# Changing a nanobody against a DUF1904 domain-containing protein

The target is a DUF1904 domain-containing protein.

Target sequence: MPHIVFRGITTEQLKHISKPLVEELAEICECGTDNFTLELPSSTFVFNGEEIEAFPLIEVKWFERGQEIRNRFAKAITTYVMDFGLPEVEVVFTVFTESAYYINGKHCAS

Starting nanobody, numbered sequentially along the chain: QVQLVESGGGLVQAEGSLRLSCLVSGDVSGIYWMGWYRQAPGKQREFVARIFDSGNLDYADSVRGRFTISKDNSKKTLYLQMGSLQPEDTAVYYCRLVALLTYWGQGTQVTVSS

A model of the two together, with the target as the first chain:
Amino acid sequence: MPHIVFRGITTEQLKHISKPLVEELAEICECGTDNFTLELPSSTFVFNGEEIEAFPLIEVKWFERGQEIRNRFAKAITTYVMDFGLPEVEVVFTVFTESAYYINGKHCAS
Amino acid sequence: QVQLVESGGGLVQAEGSLRLSCLVSGDVSGIYWMGWYRQAPGKQREFVARIFDSGNLDYADSVRGRFTISKDNSKKTLYLQMGSLQPEDTAVYYCRLVALLTYWGQGTQVTVSS
Repeated sequence: MPHIVFRGITTEQLKHISKPLVEELAEICECGTDNFTLELPSSTFVFNGEEIEAFPLIEVKWFERGQEIRNRFAKAITTYVMDFGLPEVEVVFTVFTESAYYINGKHCAS
Repeated sequence: QVQLVESGGGLVQAEGSLRLSCLVSGDVSGIYWMGWYRQAPGKQREFVARIFDSGNLDYADSVRGRFTISKDNSKKTLYLQMGSLQPEDTAVYYCRLVALLTYWGQGTQVTVSS
């Protein structure tokens, strides 16, 4: 159940790539595309007391699949986002614990 | 009806070159990218190269510097120029077009002899 949070791109950019990107990520994970959630929150970047322009910072929240799959995931996301002409894209991963993930009040560890 | 037809495969000596072509027949709009995959006997199909509608290129590490992908929109044709070919490049090469739907070609055999 990957949840992917995008920052530093526009809504129209995310909509444009969402279908082909999710299809590619689903192929990498060998799972259905309905397992993916894409989010673009409003955010303010601050550095040294000043608001700065948001940069592409993508956060992947998922159940761990190992380093090889993670590398392919990160490369796919980076490739699609850099295609907008962005010179640098950062991708970070956060791992879910099954017993800490709840759906309708029940955790996924069963 | 959209179809992808590969051509240009064949037998070539190591260090040789080939140029693959993929003709897109039919109308397709909203192309995100087109590319090449390959499958060697007993192995999984693997990514080779792609070209985004923007013109940006992406190559697998194993072919970077040896292969060049390009397209000619007026001829509706995708190309793969393969240079410095090695026996490990022996595979069936498939054209892929990604738009609202994903399309695959039938494949063309490339055999590199030592």

All structures and binding changes here are computed, not measured, and reflect how a model rates each mutant's interface.

## R96Y

Q: What happens when tyrosine replaces the binder's CDR3 residue Arg96?

A: The predicted effect is negative. Arg96 forms a salt bridge with the target's Glu27, which a neutral ring cannot reproduce, and the mutant cannot be placed with confidence.

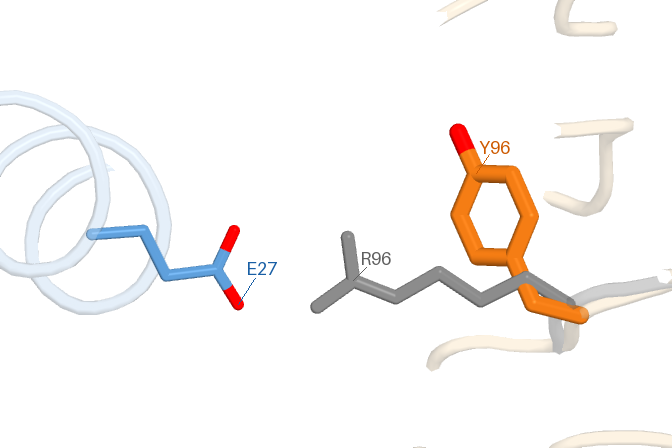
R96Y overlaid on the earlier pose near Glu27, with the old side chain gray, the new one orange and target residues blue. Throughout, dashed lines are the polar contacts of just the one model drawn; only those that persist from model to model count as bonds in the text.

## D58T

Q: How does threonine fare in place of Asp58 in CDR2?

A: It has a negative predicted effect. Asp58 rests against the target's Thr79. The mutant's pose is uncertain, so whether charge or shape is responsible remains open.

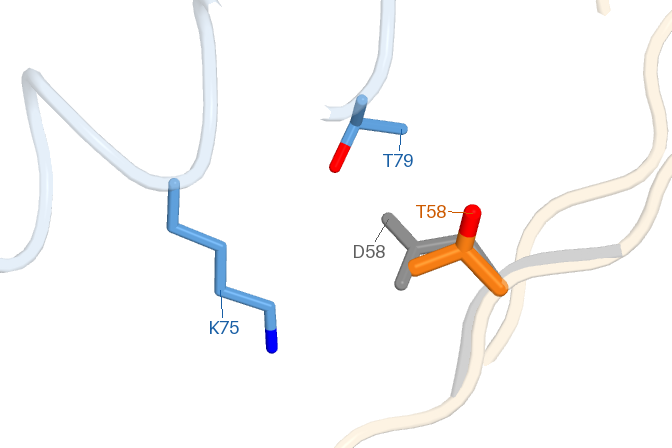
D58T overlaid on the earlier pose, with the target's Lys75 and Thr79.

## Y32H + F52Y + N56D + D58N

Q: What do conservative changes across CDR1 and CDR2 do together?

A: Their predicted effect is negative, and no reliable pose emerges. Originally, Tyr32 meets the target's His16 and Pro20, Phe52 covers its Thr79, Tyr80 and Asp83, Asn56 hydrogen-bonds to its Asp83, and Asp58 touches its Thr79. The new Asp56 might repel that target aspartate, but no single change can be blamed.

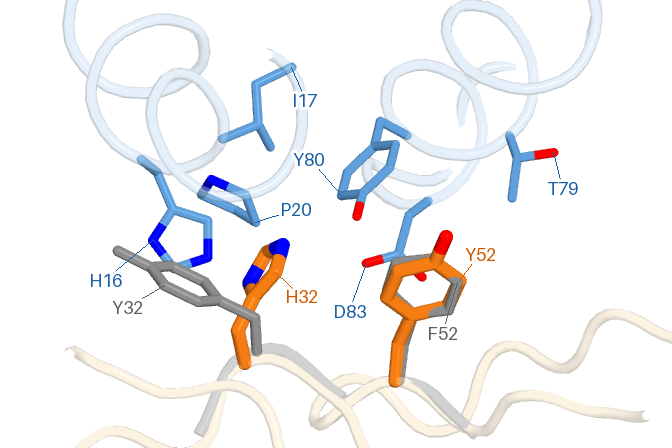
F52Y and Y32H overlaid on the earlier pose, with target residues including His16, Pro20, Tyr80 and Asp83.

## L100E

Q: Suppose Leu100 in CDR3 becomes glutamate?

A: The predicted effect is positive, and this becomes the working design. Leu100 leans on the target's Lys19 and hydrogen-bonds to it through the binder's backbone, whereas Glu100 only grazes it. An acid near a lysine may be favorable, but the contacts do not explain the gain.

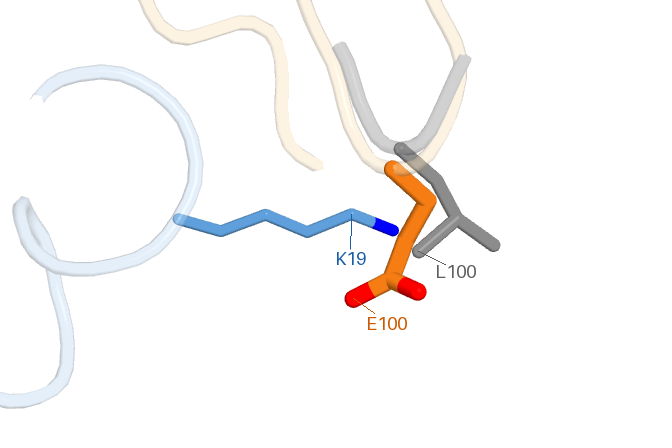
L100E beside the target's Lys19.

## F52Y

Q: What does a hydroxyl on Phe52 in CDR2 do by itself?

A: The predicted effect is strongly negative, leaving the placement in doubt. Phe52 lies against the target's Thr79, Tyr80 and Asp83, a patch that may lack room for an extra polar group.

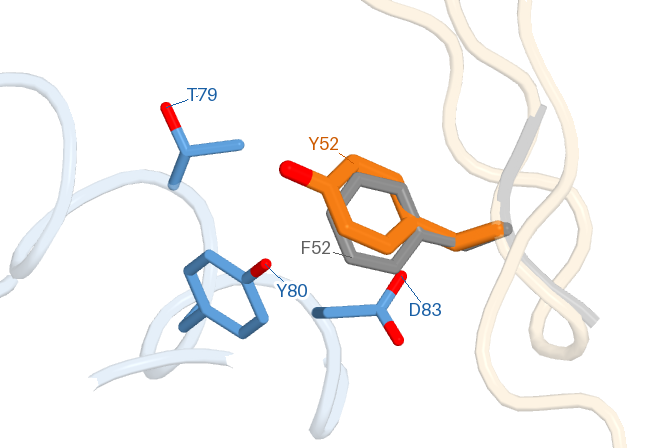
F52Y overlaid on the earlier pose, with the target's Thr79, Tyr80 and Asp83.

## R50K + S54P + N56L + D58Y

Q: How does the binder respond to this reworking of CDR2?

A: With a large negative predicted effect and no dependable pose. In the working design, Arg50 pairs with the target's Glu24 and hydrogen-bonds to its Tyr80, Ser54 and Asn56 bond to its Asp83, and Asp58 touches its Thr79. Proline and leucine side chains cannot form hydrogen bonds, a plausible cost, though the changes are not separated.

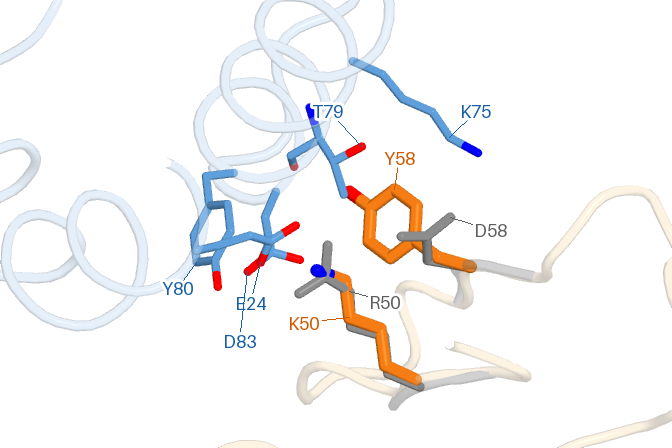
R50K and D58Y overlaid on the earlier pose, with target residues including Glu24, Lys75 and Thr79.

## Y32V

Q: What if Tyr32 in CDR1 shrinks to valine?

A: The mutant shows a strongly negative predicted effect, and its position becomes unclear. Tyrosine spans the target's His16 and Pro20, and valine probably cannot cover the same surface.

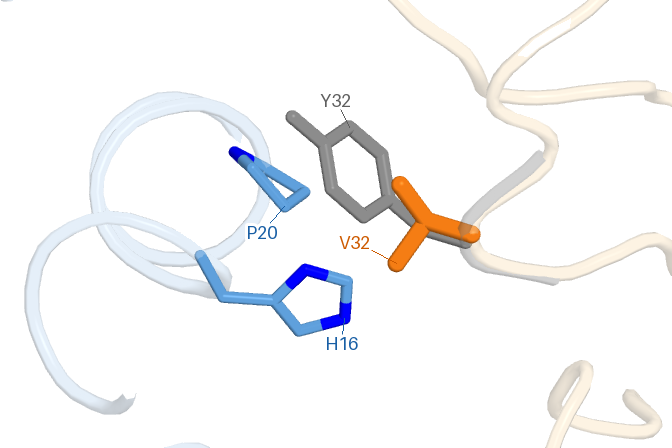
Y32V overlaid on the earlier pose, with the target's His16 and Pro20.

## F52L

Q: And leucine for Phe52 in CDR2?

A: Negative, by prediction, with an unsettled pose. Leucine is still hydrophobic, but its short, branched shape may fit the target's Thr79, Tyr80 and Asp83 less well than the ring.

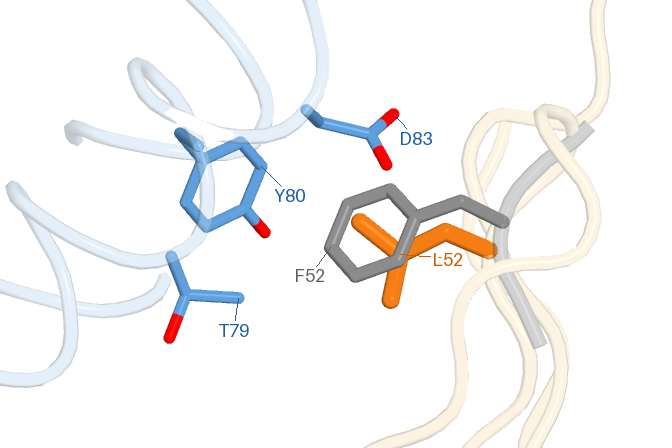
F52L with the target's Thr79, Tyr80 and Asp83.

## R96S

Q: How does a small polar residue do at CDR3 position 96?

A: The predicted effect is negative and large, with no trustworthy pose. Serine, like tyrosine, cannot keep the salt bridge to the target's Glu27, suggesting that Arg96's charge matters here.

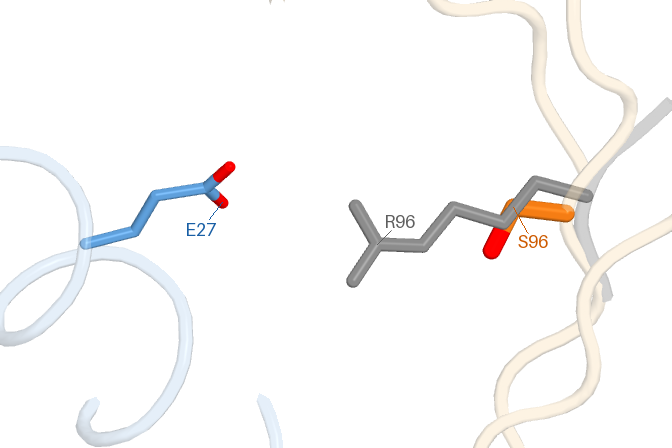
R96S with the target's Glu27.

## N56T

Q: What follows from exchanging Asn56 in CDR2 for threonine?

A: A positive predicted effect, so the working design takes on N56T. Asn56 touches the target's Asp83 and hydrogen-bonds to its side chain and backbone. Thr56 keeps only the side-chain bond, but the binder's Asp58 gains a salt bridge with the target's Lys75. The benefit may come from how the loop settles.

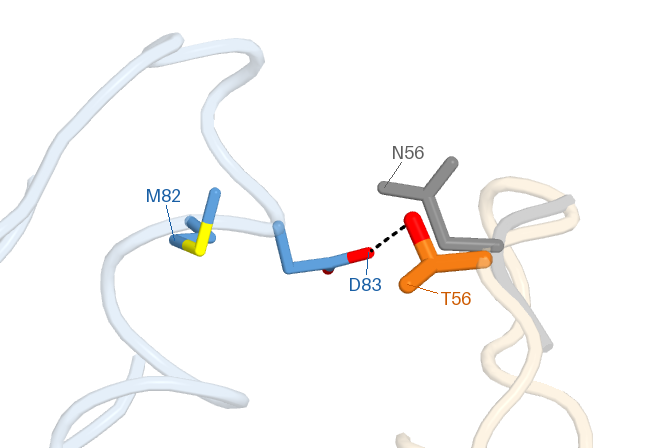
N56T with the target's Met82 and Asp83.

## D58Y

Q: What happens with an aromatic residue at CDR2 position 58?

A: The predicted effect is sharply negative, and the model cannot settle on a placement. Asp58 now pairs with the target's Lys75 while touching its Thr79. Tyrosine, like threonine earlier, removes the charge, and its bulk may add to the cost.

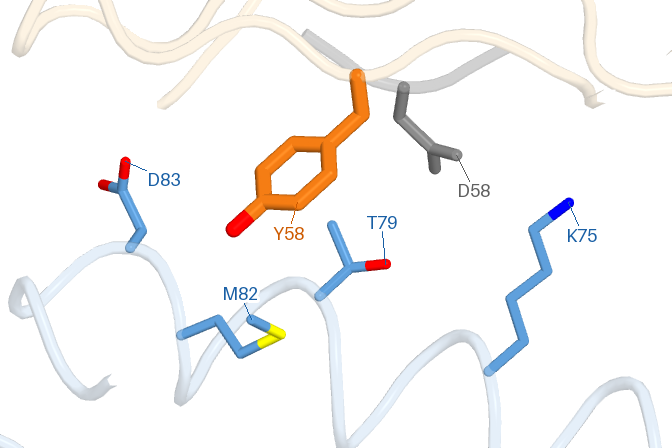
D58Y with the target's Lys75, Thr79, Met82 and Asp83.

## S54T

Q: What does an added methyl group do at Ser54 in CDR2?

A: Its predicted effect is positive, and S54T joins the working design. Thr54 preserves serine's hydrogen bond to the target's Asp83 and also nestles against that residue, probably improving the fit. Elsewhere, the binder's Tyr32 gains a hydrogen bond to the backbone of the target's His16.

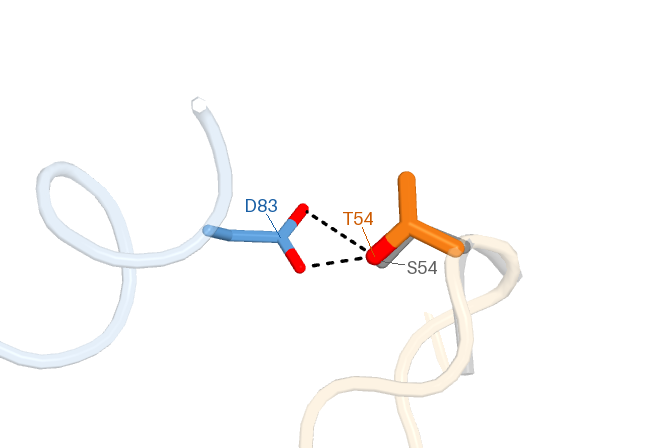
S54T beside the target's Asp83.

## Y32R + R50S + T54K + T56S

Q: How do these changes to CDR1 and CDR2 play out?

A: They bring a large negative predicted effect and an unresolved pose. They replace Tyr32's ring at the target's His16 and Pro20, Arg50's charge at its Glu24, and both threonines bonded to its Asp83. Any of these could contribute.

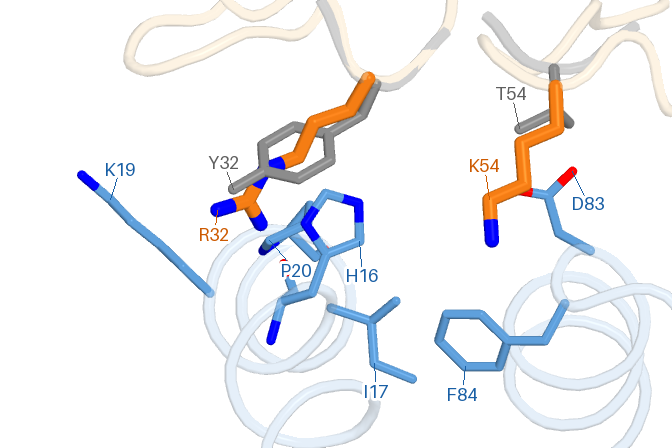
Y32R and T54K overlaid on the earlier pose, with target residues including His16, Pro20 and Asp83.

## Y59E

Q: What if Tyr59 in CDR2 becomes glutamate?

A: The predicted effect is about neutral, and the working design keeps Tyr59. Both residues hydrogen-bond to the target's Lys75 through their own backbone, which may be why the side chain matters little.

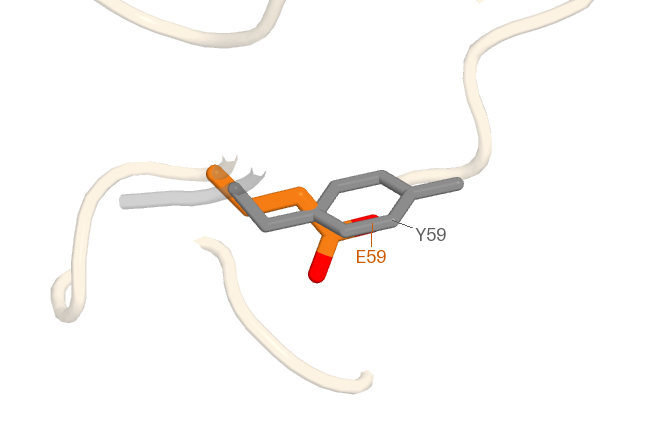
Y59E, with no target residue close enough to be drawn.

## W33G

Q: What comes of removing the Trp33 side chain in CDR1?

A: A strongly negative predicted effect, without a convincing pose. Trp33 presses against the target's Tyr80 and hydrogen-bonds to it. Glycine offers no side chain for either role and may also loosen the loop.

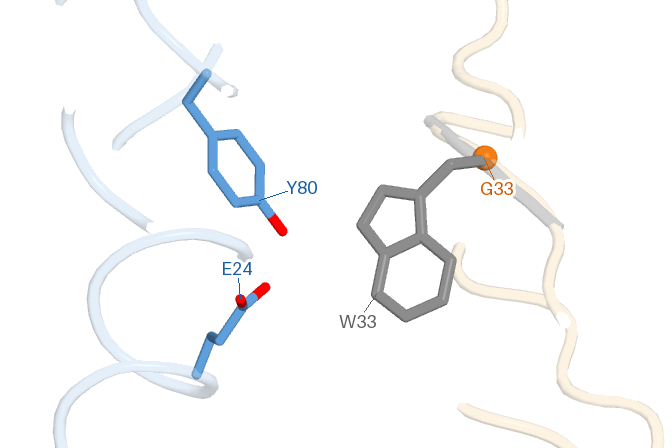
W33G overlaid on the earlier pose, with the target's Glu24 and Tyr80.

## F52M + D53N + Y59D + L101D

Q: What do these CDR2 and CDR3 changes do in combination?

A: The predicted effect is positive, and all enter the working design. Met52 retains phenylalanine's contacts with the target's Thr79, Tyr80 and Asp83. Asp53 has no steady contact, but Asn53 bonds to the target's Asp83 through its own backbone, and the binder's Thr54 and Gly55 add backbone-mediated bonds there too. Asp59 keeps the backbone bond to the target's Lys75, while position 101 makes no lasting contact either way. Removing an acid near Asp83 may let the loop approach, but no change is isolated.

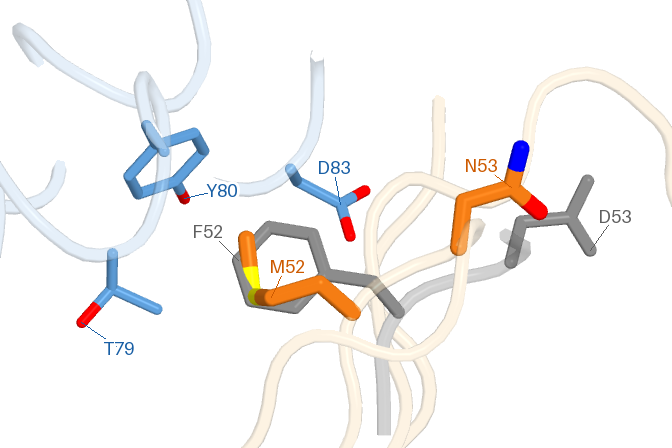
F52M and D53N with the target's Thr79, Tyr80 and Asp83.

## R50F

Q: How does phenylalanine do in place of Arg50 in CDR2?

A: The predicted effect is heavily negative, and the binding pose is unclear. Arg50 forms a salt bridge with the target's Glu24, which a nonpolar ring would probably leave without a partner.

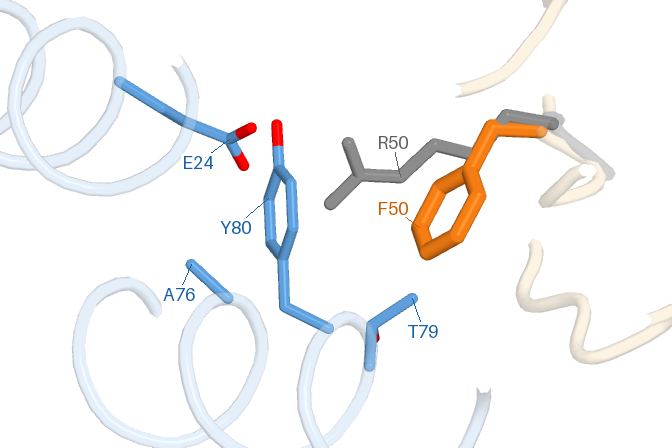
R50F overlaid on the earlier pose, with the target's Glu24, Ala76, Thr79 and Tyr80.

## Y32I

Q: What about isoleucine at CDR1 position 32?

A: The prediction gives a negative effect. Ile32 touches the target's His16 and Pro20, as tyrosine does, plus its Ile17 and Tyr80, and the binder's Val98 now meets Pro20. However, tyrosine's hydrogen bond to the His16 backbone disappears. The binder's Met52 also loses Tyr80, and its Thr54 and Gly55 each lose a bond to the target's Asp83. These losses seem to outweigh the added contact.

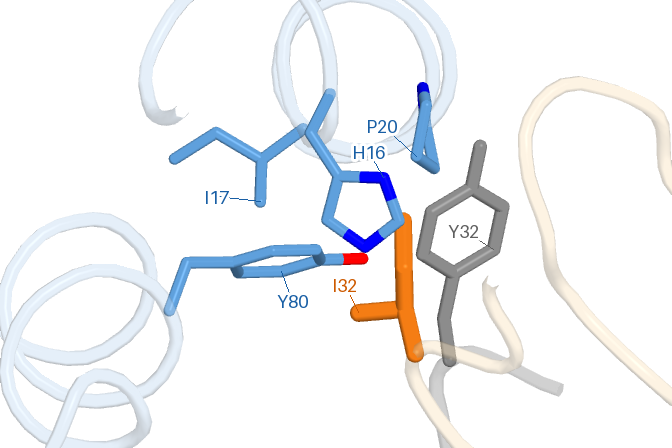
Y32I with the target's His16, Ile17, Pro20 and Tyr80.

## The resulting design

The best design carries F52M + D53N + S54T + N56T + Y59D + L100E + L101D. It is predicted to be far better than the start, with moderate confidence in its interface.

Final sequence: QVQLVESGGGLVQAEGSLRLSCLVSGDVSGIYWMGWYRQAPGKQREFVARIMNTGTLDDADSVRGRFTISKDNSKKTLYLQMGSLQPEDTAVYYCRLVAEDTYWGQGTQVTVSS

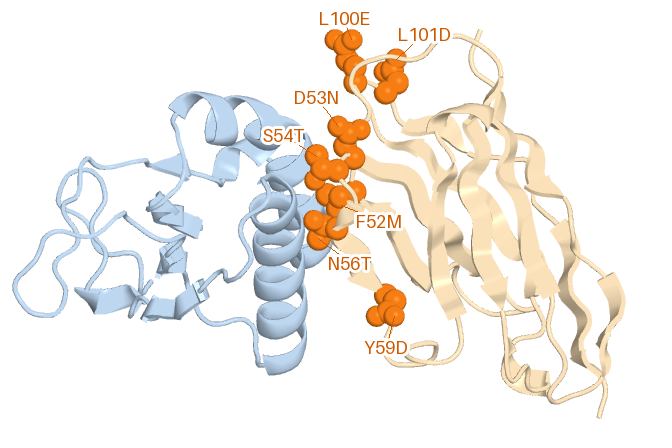
The whole final complex, with the target pale blue, the binder pale orange and side chains that differ from the start as orange spheres.

## What this target wants

On this helical surface, the predictions favor surrounding the target's Asp83 with hydrogen-bond donors from binder positions 53 to 56, with threonine at 54 and 56. They favor keeping the binder's Tyr32 against the target's His16 and Pro20, and its Trp33 against Tyr80. Binder position 52 suits phenylalanine or, at least alongside its accompanying changes, methionine.

They also favor complementary charges: the binder's Arg50 for the target's Glu24, and its Asp58 for Lys75. The binder's Arg96 appears worth keeping, although its bridge to the target's Glu27 is absent from the final model. Binder position 59 acts through its backbone and tolerates an acid, while glutamate is preferred to leucine at 100.

The predictions argue against neutralizing binder positions 50, 58 or 96, stripping Trp33, using valine or isoleucine at 32, and putting tyrosine or leucine at 52.